Researcher: The target is an ABM domain-containing protein from Alphaproteobacteria.

Target sequence: MARVQSIARFKIHPGKTEEFKRLSANCMALAKANDTGTIRYDIFMNDDETEALVYEEFESSEAALIHFGNMGENAAAIFNIVDMEGETWGEPTGEHRKSLEEHGVKGLKPFMRFSE

Starting antibody Fv, heavy chain (HC) and light chain (LC), each numbered sequentially: VH: EVQLVESGGGLVQPGGSLRLSCAASGYTSPIYNINWVRQAPGKGLEWVGDINFLSGNINYNQNFKDRFTISRDKSKNTAYLQMNSLRAEDTAVYYCARSSLDIFKGKLDYYWGQGTLVTVSS VL: DIQMTQSPSSLSASVGDRVTITCRASESLSSDGVTILNWFQQKPGKAPKLLIYSADKLKSGVPSRFSGSGSGTDFTLTISSLQPEDFATYYCHQGSNSFQAFGQGTKVEIK

Predicted complex (target, then binder):
């Protein structure tokens, strides 16, 4: 099974930073409790907390779908308060790939790696 | 389109057991829960429990947890409700319902089967 | 666990009437910007169908005379001008991650 890695860049709507933080904490808690096959799920913010970067790495496309399902309505609420751009690599498959394509997430192919 | 077909209902004596099946067909979101909901004659809806069909995570209404077991078989696209130690008050129409959330659009879908009648009577 | 209480248990109304049904949860359903409160309609002999999700979002294909409102513990379903096909039983529902619950239902009958 091929690992899938992605980033999402969020521009948080004005006045929504505290709501974004609370929803993100809920998503993180749900992921920690219920995910299988999630290797990384990291959230970074810029200094003035108007933008966030989310890095995700999964063992497979199935693991990614499980992760999205576990976050559920909390993730849906985040998407209502941000503008998002996403990129993915590691060749997502099946319904995961379809979902990413439908939402404009750009696919990148591996070129060179320092480590295996 | 989604279709849900419940089966396995019927007449059973008190103390007996029965296994209900919920077969799903048609394609929808790959992420969904199967819910079991019952309705006694002339009464309201009572949630029994659910299962996330992809991950297998299960939640129960505590009133049923000691007697009812939810499971699924991914290869058959089927969820199950195993009911043990049945009582007269378990007489109801049992529905399965598929719920799914499109997190990008914030859209909930919630589709119900036609239900299957379970009658617990001497 | 969260208990859901609907009011009234039944009501009689005429076609064209404005109908309001309330639902109270024993705990807040509006945490951290997420509201998990849904409304279902059930006609005799039929399975329920979803009308409103997330308290105020209308399911596709549901007539605009239906609306939902509320937050926290108090929610309302409104039918702005009752039609013959709207005589049914209405249920509120909370769909939290660990447990779900329905209200006891409100039967809307022809006066």
């Amino acid at each position: 099974m091929a690992r899938v890695q992605s980033i999402a860049r969020f521009k948080i709507h004005p006045g929504k930073t505290e709501e974004f933080k609370r929803l993100s904490a809920n998503c993180m808690a749900l992921a920690k409790a219920n995910d299988t096959g999630t290797i990384r799920y990291d959230i970074f913010m810029n200094d003035d907390e108007t933008e966030a970067l989310v890095y995700e790495e999964f063992e497979s496309s199935e693991a990614a779908l499980i992760h999205f399902g576990n976050m559920g309505e909390n993730a849906a609420a985040i998407f209502n308060i941000v503008d998002m751009e996403g990129e993915t690599w590691g060749e997502p498959t099946g319904e995961h790939r379809k979902s990413l394509e439908e939402h404009g997430v750009k696919g990148l192919k591996p070129f060179m790696r320092f480590s295996e | 389109e989604v279709q849900l077909v419940e089966s396995g209902g019927g007449l059973v004596q008190p103390g007996g057991s029965l296994r209900l099946s919920c077969a799903a067909s048609g394609y929808t979101s790959p992420i969904y829960n199967i819910n079991w909901v019952r309705q006694a004659p002339g009464k309201g809806l009572e949630w029994v429990g659910d299962i996330n069909f992809l991950s297998g995570n299960i939640n129960y209404n505590q009133n049923f947890k000691d007697r009812f077991t939810i499971s699924r078989d991914k290869s058959k696209n089927t969820a199950y409700l195993q009911m043990n130690s049945l009582r007269a008050e378990d007489t109801a129409v049992y529905y399965c319902a598929r719920s799914s959330l499109d997190i990008f659009k914030g859209k909930l879908d919630y589709y119900w089967g036609q239900g299957t009648l379970v009658t617990v009577s001497s | 666990d969260i208990q859901m209480t609907q009011s009234p248990s039944s009501l009689s109304a005429s076609v064209g009437d404005r109908v309001t049904i309330t639902c109270r949860a024993s705990e807040s359903l509006s945490s951290d910007g997420v509201t998990i409160l849904n409304w279902f309609q059930q006609k005799p002999g039929k399975a329920p169908k979803l009308l409103i999700y997330s308290a105020d979002k209308l399911k596709s294909g549901v007539p605009s005379r239906f609306s939902g409102s509320g937050s926290g513990t108090d929610f309302t379903l409104t039918i702005s001008s009752l039609q013959p096909e709207d005589f049914a039983t209405y249920y509120c529902h909370q769909g939290s991650n660990s447990f779900q619950a329905f209200g006891q239902g409100t039967k809307v009958e022809i006066k």

Modeller: Every complex here is a computed model, and every binding outcome is a prediction, not a measurement.

Researcher: Would you classify HC S55I + HC I103L + LC D32T as affinity-enhancing, affinity-reducing or neutral?

Modeller: Strongly affinity-reducing, by prediction, so the starting design remains the parent. In the parent, HC Ser55 rests on target Ile66, HC Ile103 nestles among target Phe68, Gly72, Ala75, Ala76 and Phe79, and LC Asp32 forms a salt bridge to target Arg22 and a hydrogen bond to Asn26. The mutant cannot be placed reliably, so its contacts are unknown and no single substitution can be blamed.

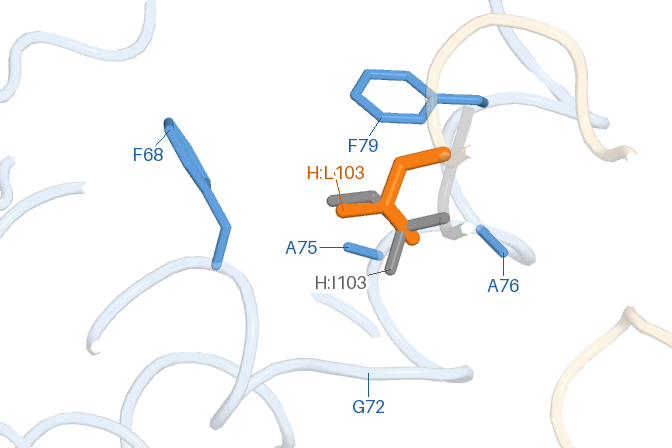
HC I103L near target Phe68, Gly72, Ala75, Ala76 and Phe79, with the old side chain gray, the new one orange and target residues blue. These views use one predicted model apiece and draw its polar contacts as dashes; the discussion ignores those that don't recur across predictions.

Researcher: Could HC L101V + LC D32S + LC I36M cost the binder some of its grip?

Modeller: Yes, the predicted grip loosens, and we keep the parent. HC Val101 holds target Gly72 and Glu73 and adds Ala76, while LC Met36 reaches target Ala77. But LC Ser32 loses the links to target Arg22 and Asn26. The binder also shifts, breaking the salt bridge from HC Lys74 to target Glu62. The new contacts apparently fail to compensate.

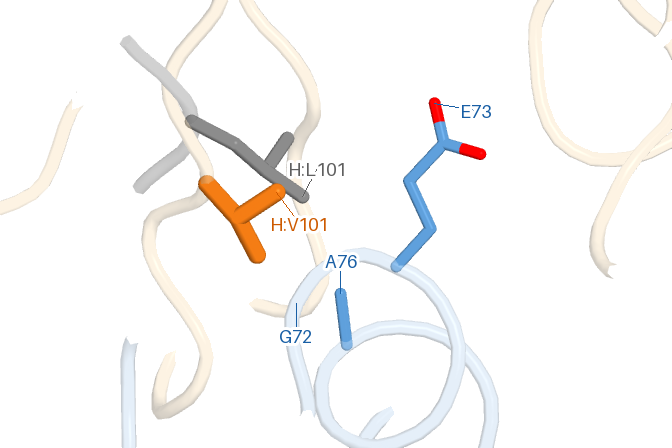
HC L101V beside target Gly72, Glu73 and Ala76.

Researcher: Does HC F104N + LC T35N represent an improvement in binding?

Modeller: No, it is predicted to be a large regression, with no dependable binding arrangement, and the parent stays. HC Phe104, in CDR-H3, lies against target Phe79, Met84 and His103, whereas LC Thr35 has no lasting contact. A small polar amide probably suits that largely hydrophobic patch poorly, though the LC change could also disturb its own loop.

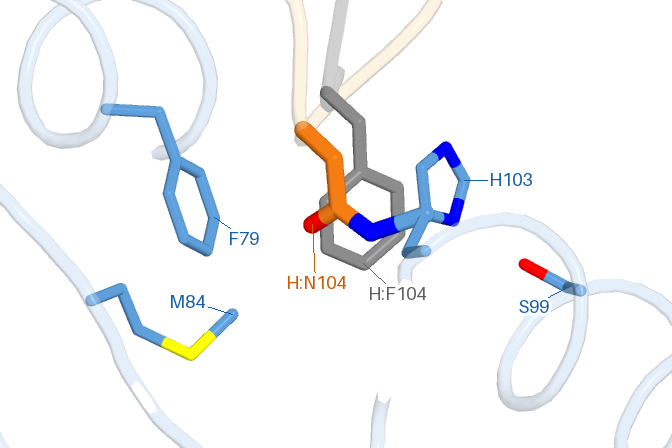
HC F104N with target Phe79, Met84, Ser99 and His103.

Researcher: How would you classify HC D102M + HC I103S + LC V34H?

Modeller: As sharply affinity-reducing in the prediction, so none is kept. In the parent, HC Asp102 grazes target His103 and LC Val34 sits against target Glu73 and Asn74. Serine at HC 103 removes most of the hydrocarbon lying between target Phe68 and Phe79. That is a plausible cause, but the mutant's placement is too uncertain to tell.

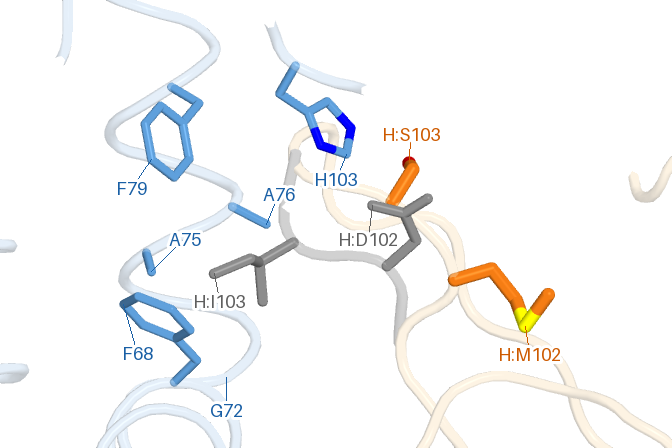
HC I103S + HC D102M, laid onto the parent's pose, with target Phe68, Phe79, His103 and nearby residues.

Researcher: Might LC S31G + LC L37Y + LC G95S weaken the grip?

Modeller: No, the modelled grip tightens, and this mutant becomes the parent. LC positions 31 and 37 make no stable target contact before or after. In CDR-L3, Ser95 supplies a hydroxyl that glycine lacks and hydrogen-bonds to target Glu73. That may help, as may indirect effects on loop shape. LC Asp32 loses its salt bridge to target Arg22, so that pairing looks dispensable.

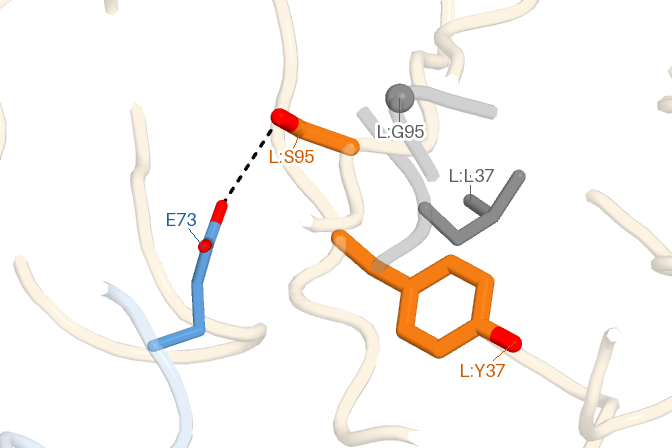
LC G95S + LC L37Y, shown with target Glu73.

Researcher: Is HC D102Q + LC V34T an improvement on this new parent?

Modeller: No, the prediction is a steep regression, and we drop both. HC Asp102 hydrogen-bonds to target His103 in the parent, and the longer glutamine does not. LC Thr34 leaves target Glu73, Asn74 and Ala77 for Leu30. The whole binder moves, and HC Ile103 loses target Gly72 and Ala76. Although threonine resembles valine in shape, its hydroxyl may fit poorly where a methyl group sat.

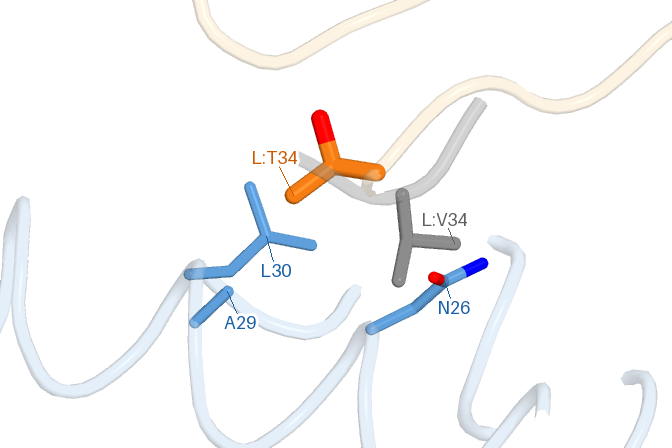
LC V34T with target Asn26, Ala29 and Leu30, the parent laid onto the mutant's pose.

Researcher: Is HC L54N + HC I103L affinity-enhancing, affinity-reducing or neutral?

Modeller: Affinity-reducing, as computed, so the parent stands. HC Leu54, in CDR-H2, covers target Glu62, Leu65 and Ile66 on a helix, but asparagine only brushes the latter two. HC Leu103 retains target Phe68, Ala75 and Ala76 while losing Gly72 and Phe79. Both substitutions reduce hydrophobic contact, and leucine's different branching may fit this surface less closely than isoleucine's.

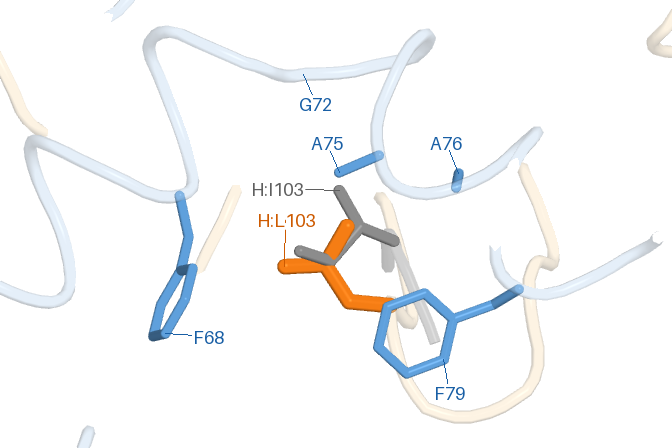
HC I103L among target Phe68, Gly72, Ala75, Ala76 and Phe79.

Researcher: Could HC N57L + LC D32N loosen the binder's hold?

Modeller: No, the hold is expected to tighten, and both carry forward. HC 57 trades a hydrogen bond with target Asn70 for leucine contact with target Asn34. LC 32 sheds its charge and still only skims target Asn26. An exposed hydrogen bond competes with water, so the leucine contact may be worth more, but the two substitutions cannot be separated here.

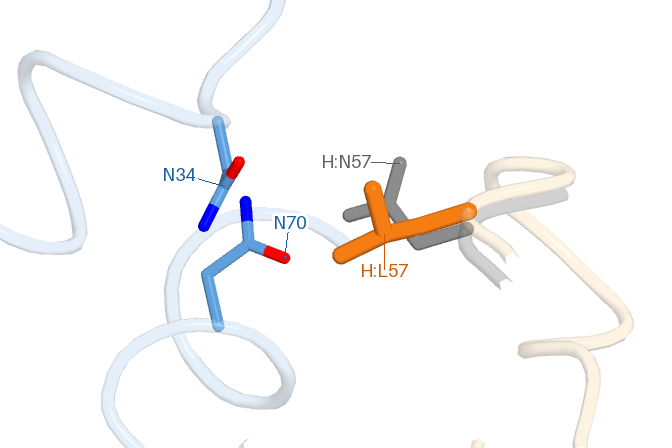
HC N57L with target Asn34 and Asn70.

Researcher: Does HC K105T + LC T35V + LC D56S improve binding?

Modeller: Yes, it is a predicted improvement and becomes the parent. HC 105 stays at the fringe of target His103, and neither LC position engages the target. Elsewhere, HC Ile31 gains target Phe68 while HC Ile103 loses Ala76. These contacts offer no clear explanation for the gain.

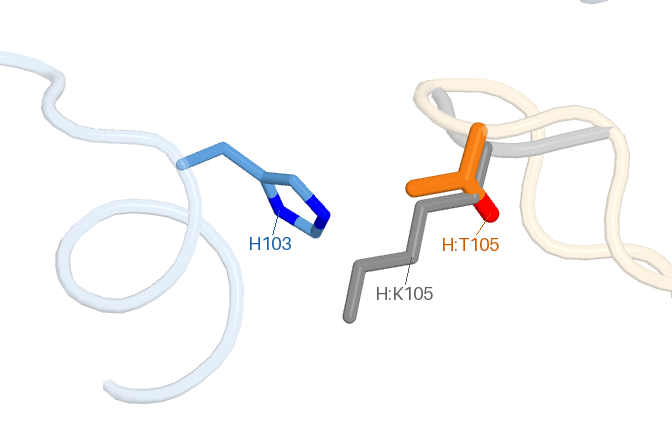
HC K105T next to target His103.

Researcher: Which class does LC I36L + LC S95T fall into?

Modeller: Neutral, by prediction, so we retain the parent. LC Leu36 leans on target Glu73 as isoleucine does. LC Ser95 makes only glancing contact with that glutamate in the current parent, and threonine does likewise. These conservative swaps seem to offer it nothing new.

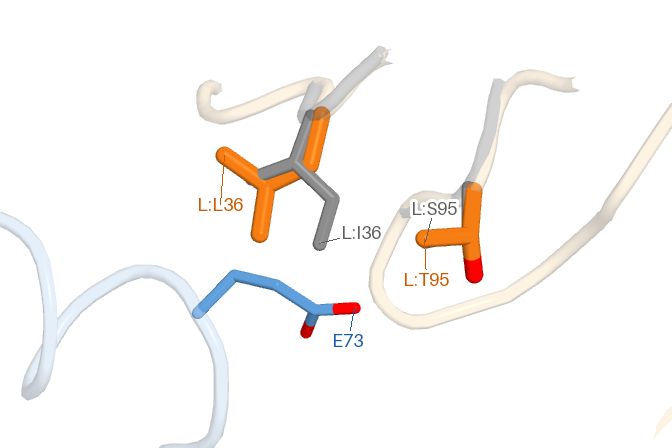
LC I36L + LC S95T around target Glu73.

Researcher: Would LC I36V + LC S95R cost any grip?

Modeller: No, the computed grip tightens, and this is now the parent. The smaller LC Val36 still contacts target Glu73, and the long, positive LC Arg95 forms a salt bridge with it. LC Asn97 also gains a hydrogen bond to that glutamate's backbone. Charge pairing is the likeliest explanation, although valine may help by making room.

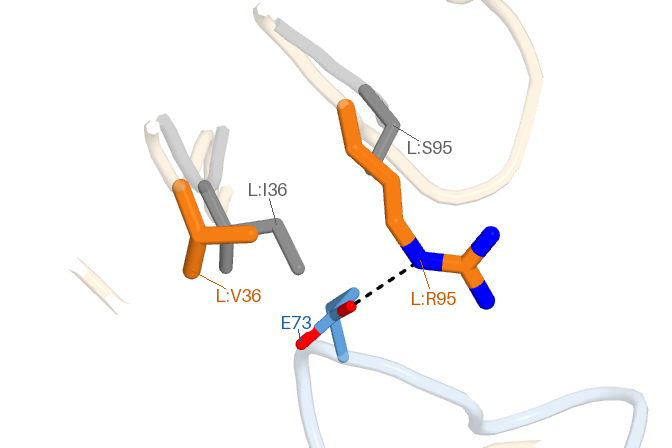
LC I36V + LC S95R around target Glu73.

Researcher: Does HC F104V + LC G33Y bind any better?

Modeller: No, predicted binding is about the same, and the parent is unchanged. HC Val104 keeps target Phe79 and His103 but loses Met84. LC Tyr33 settles against target Asn26 and Leu30, where glycine made only faint contacts, while LC Val34 loses target Ala77. Gains and losses may cancel. At least in this pairing, HC 104 need not be aromatic.

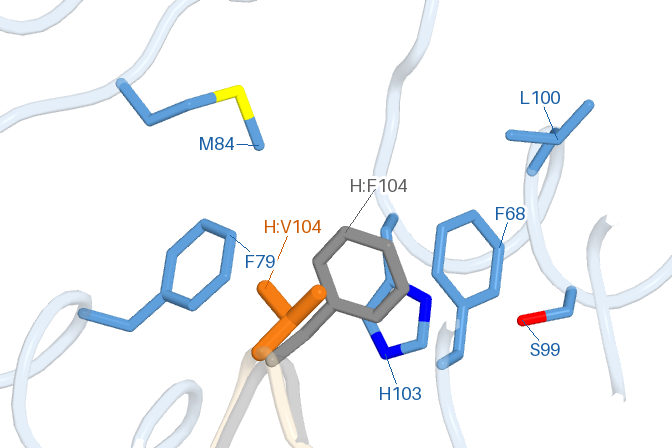
HC F104V with target Phe79, Met84, His103 and nearby residues.

Researcher: How do you classify HC T28I + HC L54D + HC T105N?

Modeller: As affinity-reducing in the models, so we discard it. HC 28 gives up a marginal contact with target Glu95, and HC 105 stays marginal to target His103. The larger change is at HC 54, where aspartate abandons target Glu62 and Leu65 and hardly reaches Ile66. As with asparagine, lost hydrophobic cover probably matters, and the negative charge may also repel Glu62.

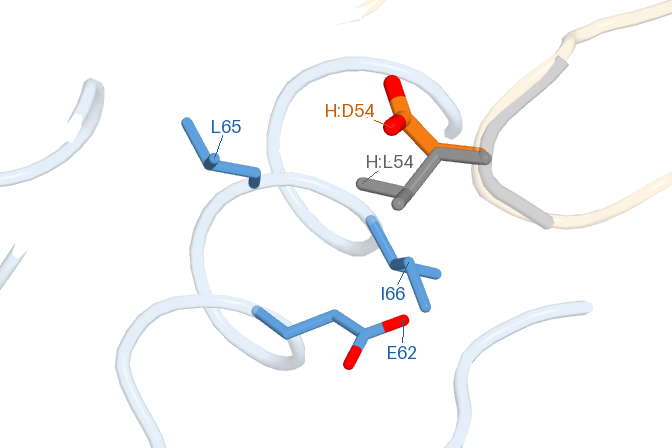
HC L54D facing target Glu62, Leu65 and Ile66.

Researcher: Could HC T28I + HC D102N weaken the grip?

Modeller: No, the predicted grip stays much as before, and so does our choice of parent. HC Asn102 preserves the hydrogen bond to target His103, suggesting that length and bonding geometry matter more than charge. HC Ile28 again has no stable contact, and its apparent tolerance here points to the other substitutions in the previous mutant.

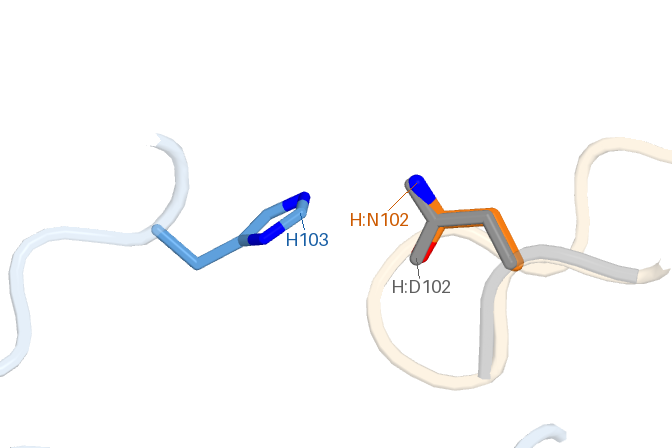
HC D102N beside target His103.

Researcher: Is HC L101Q + HC I103L + HC F104R an improvement?

Modeller: No, a large regression is predicted, and none carries forward. HC Gln101 hydrogen-bonds to target Glu73 but loses Gly72 and Ala76. HC Leu103 keeps target Phe68 and gains a backbone hydrogen bond to Ala76, but loses Gly72 and Ala75. HC Arg104 retains target Phe79 and bonds to the His103 backbone, but loses Met84. The added hydrogen bonds apparently cannot repay the lost nonpolar contact and the cost of stripping water from polar groups.

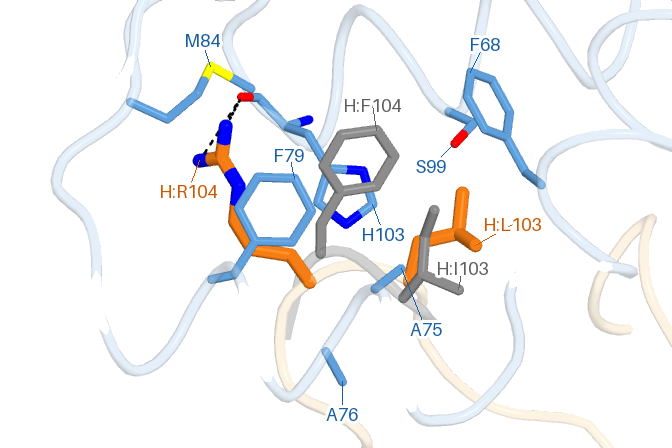
HC I103L + HC F104R with target Phe68, Ala76, Phe79, Met84, His103 and nearby residues.

Researcher: Is LC N32D + LC V34Y + LC R95L affinity-enhancing, affinity-reducing or neutral?

Modeller: Affinity-reducing, by prediction, so the parent holds. LC Asp32 lacks the backbone hydrogen bond that Asn32 now makes to target Asn26. LC Tyr34 keeps valine's contacts and adds target Leu23. LC Leu95 still touches target Glu73 but cannot form the salt bridge. The lost polar links probably outweigh the extra tyrosine contact.

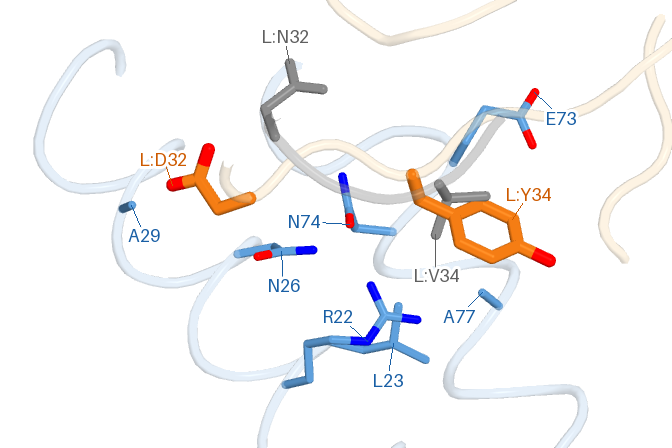
LC V34Y + LC N32D with target Leu23, Asn26, Glu73, Asn74, Ala77 and nearby residues.

Researcher: Which design is best overall?

Modeller: The parent carrying HC N57L + HC K105T and LC S31G + LC D32N + LC T35V + LC I36V + LC L37Y + LC D56S + LC S95R, with LC 95 originally glycine. It is predicted to bind far better than the start, through a confidently modelled interface.

Final sequence: VH: EVQLVESGGGLVQPGGSLRLSCAASGYTSPIYNINWVRQAPGKGLEWVGDINFLSGLINYNQNFKDRFTISRDKSKNTAYLQMNSLRAEDTAVYYCARSSLDIFTGKLDYYWGQGTLVTVSS VL: DIQMTQSPSSLSASVGDRVTITCRASESLSGNGVVVYNWFQQKPGKAPKLLIYSASKLKSGVPSRFSGSGSGTDFTLTISSLQPEDFATYYCHQRSNSFQAFGQGTKVEIK

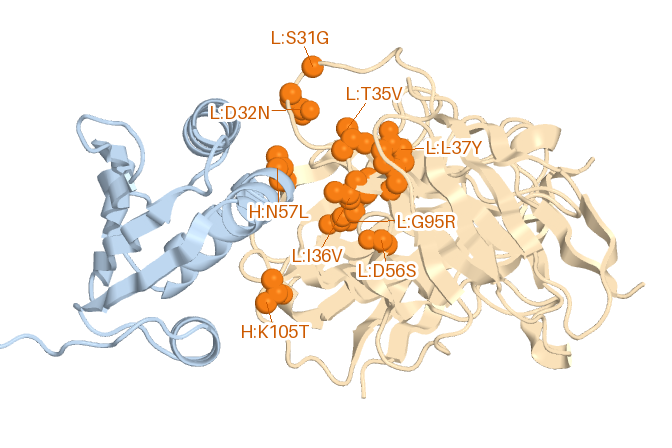
The whole final complex, with the target pale blue, the binder pale orange and side chains that differ from the start as orange spheres.

Researcher: What does this target want from a binder?

Modeller: The predictions favor hydrophobic side chains across CDR-H3: leucine at HC 101 over target Gly72, Glu73 and Ala76, isoleucine at HC 103 against target Phe68 and Ala75, and phenylalanine, or possibly valine, at HC 104 against target Phe79. They also favor leucine at HC 54 over target Leu65 and Ile66, and at HC 57 beside target Asn34.

Around these, the models favor a few well-placed polar partners: aspartate or asparagine at HC 102 for target His103, and LC Arg95 and Asn97 for target Glu73, with valines at LC 34 and 36 alongside. LC Asn32 serves near target Asn26, and a salt bridge to target Arg22 appears unnecessary.

They argue against polar or charged replacements at HC 54, 101, 103 and 104, leucine at HC 103, longer side chains at HC 102, and giving up LC Arg95. Because every mutant combines substitutions, these preferences remain inferences.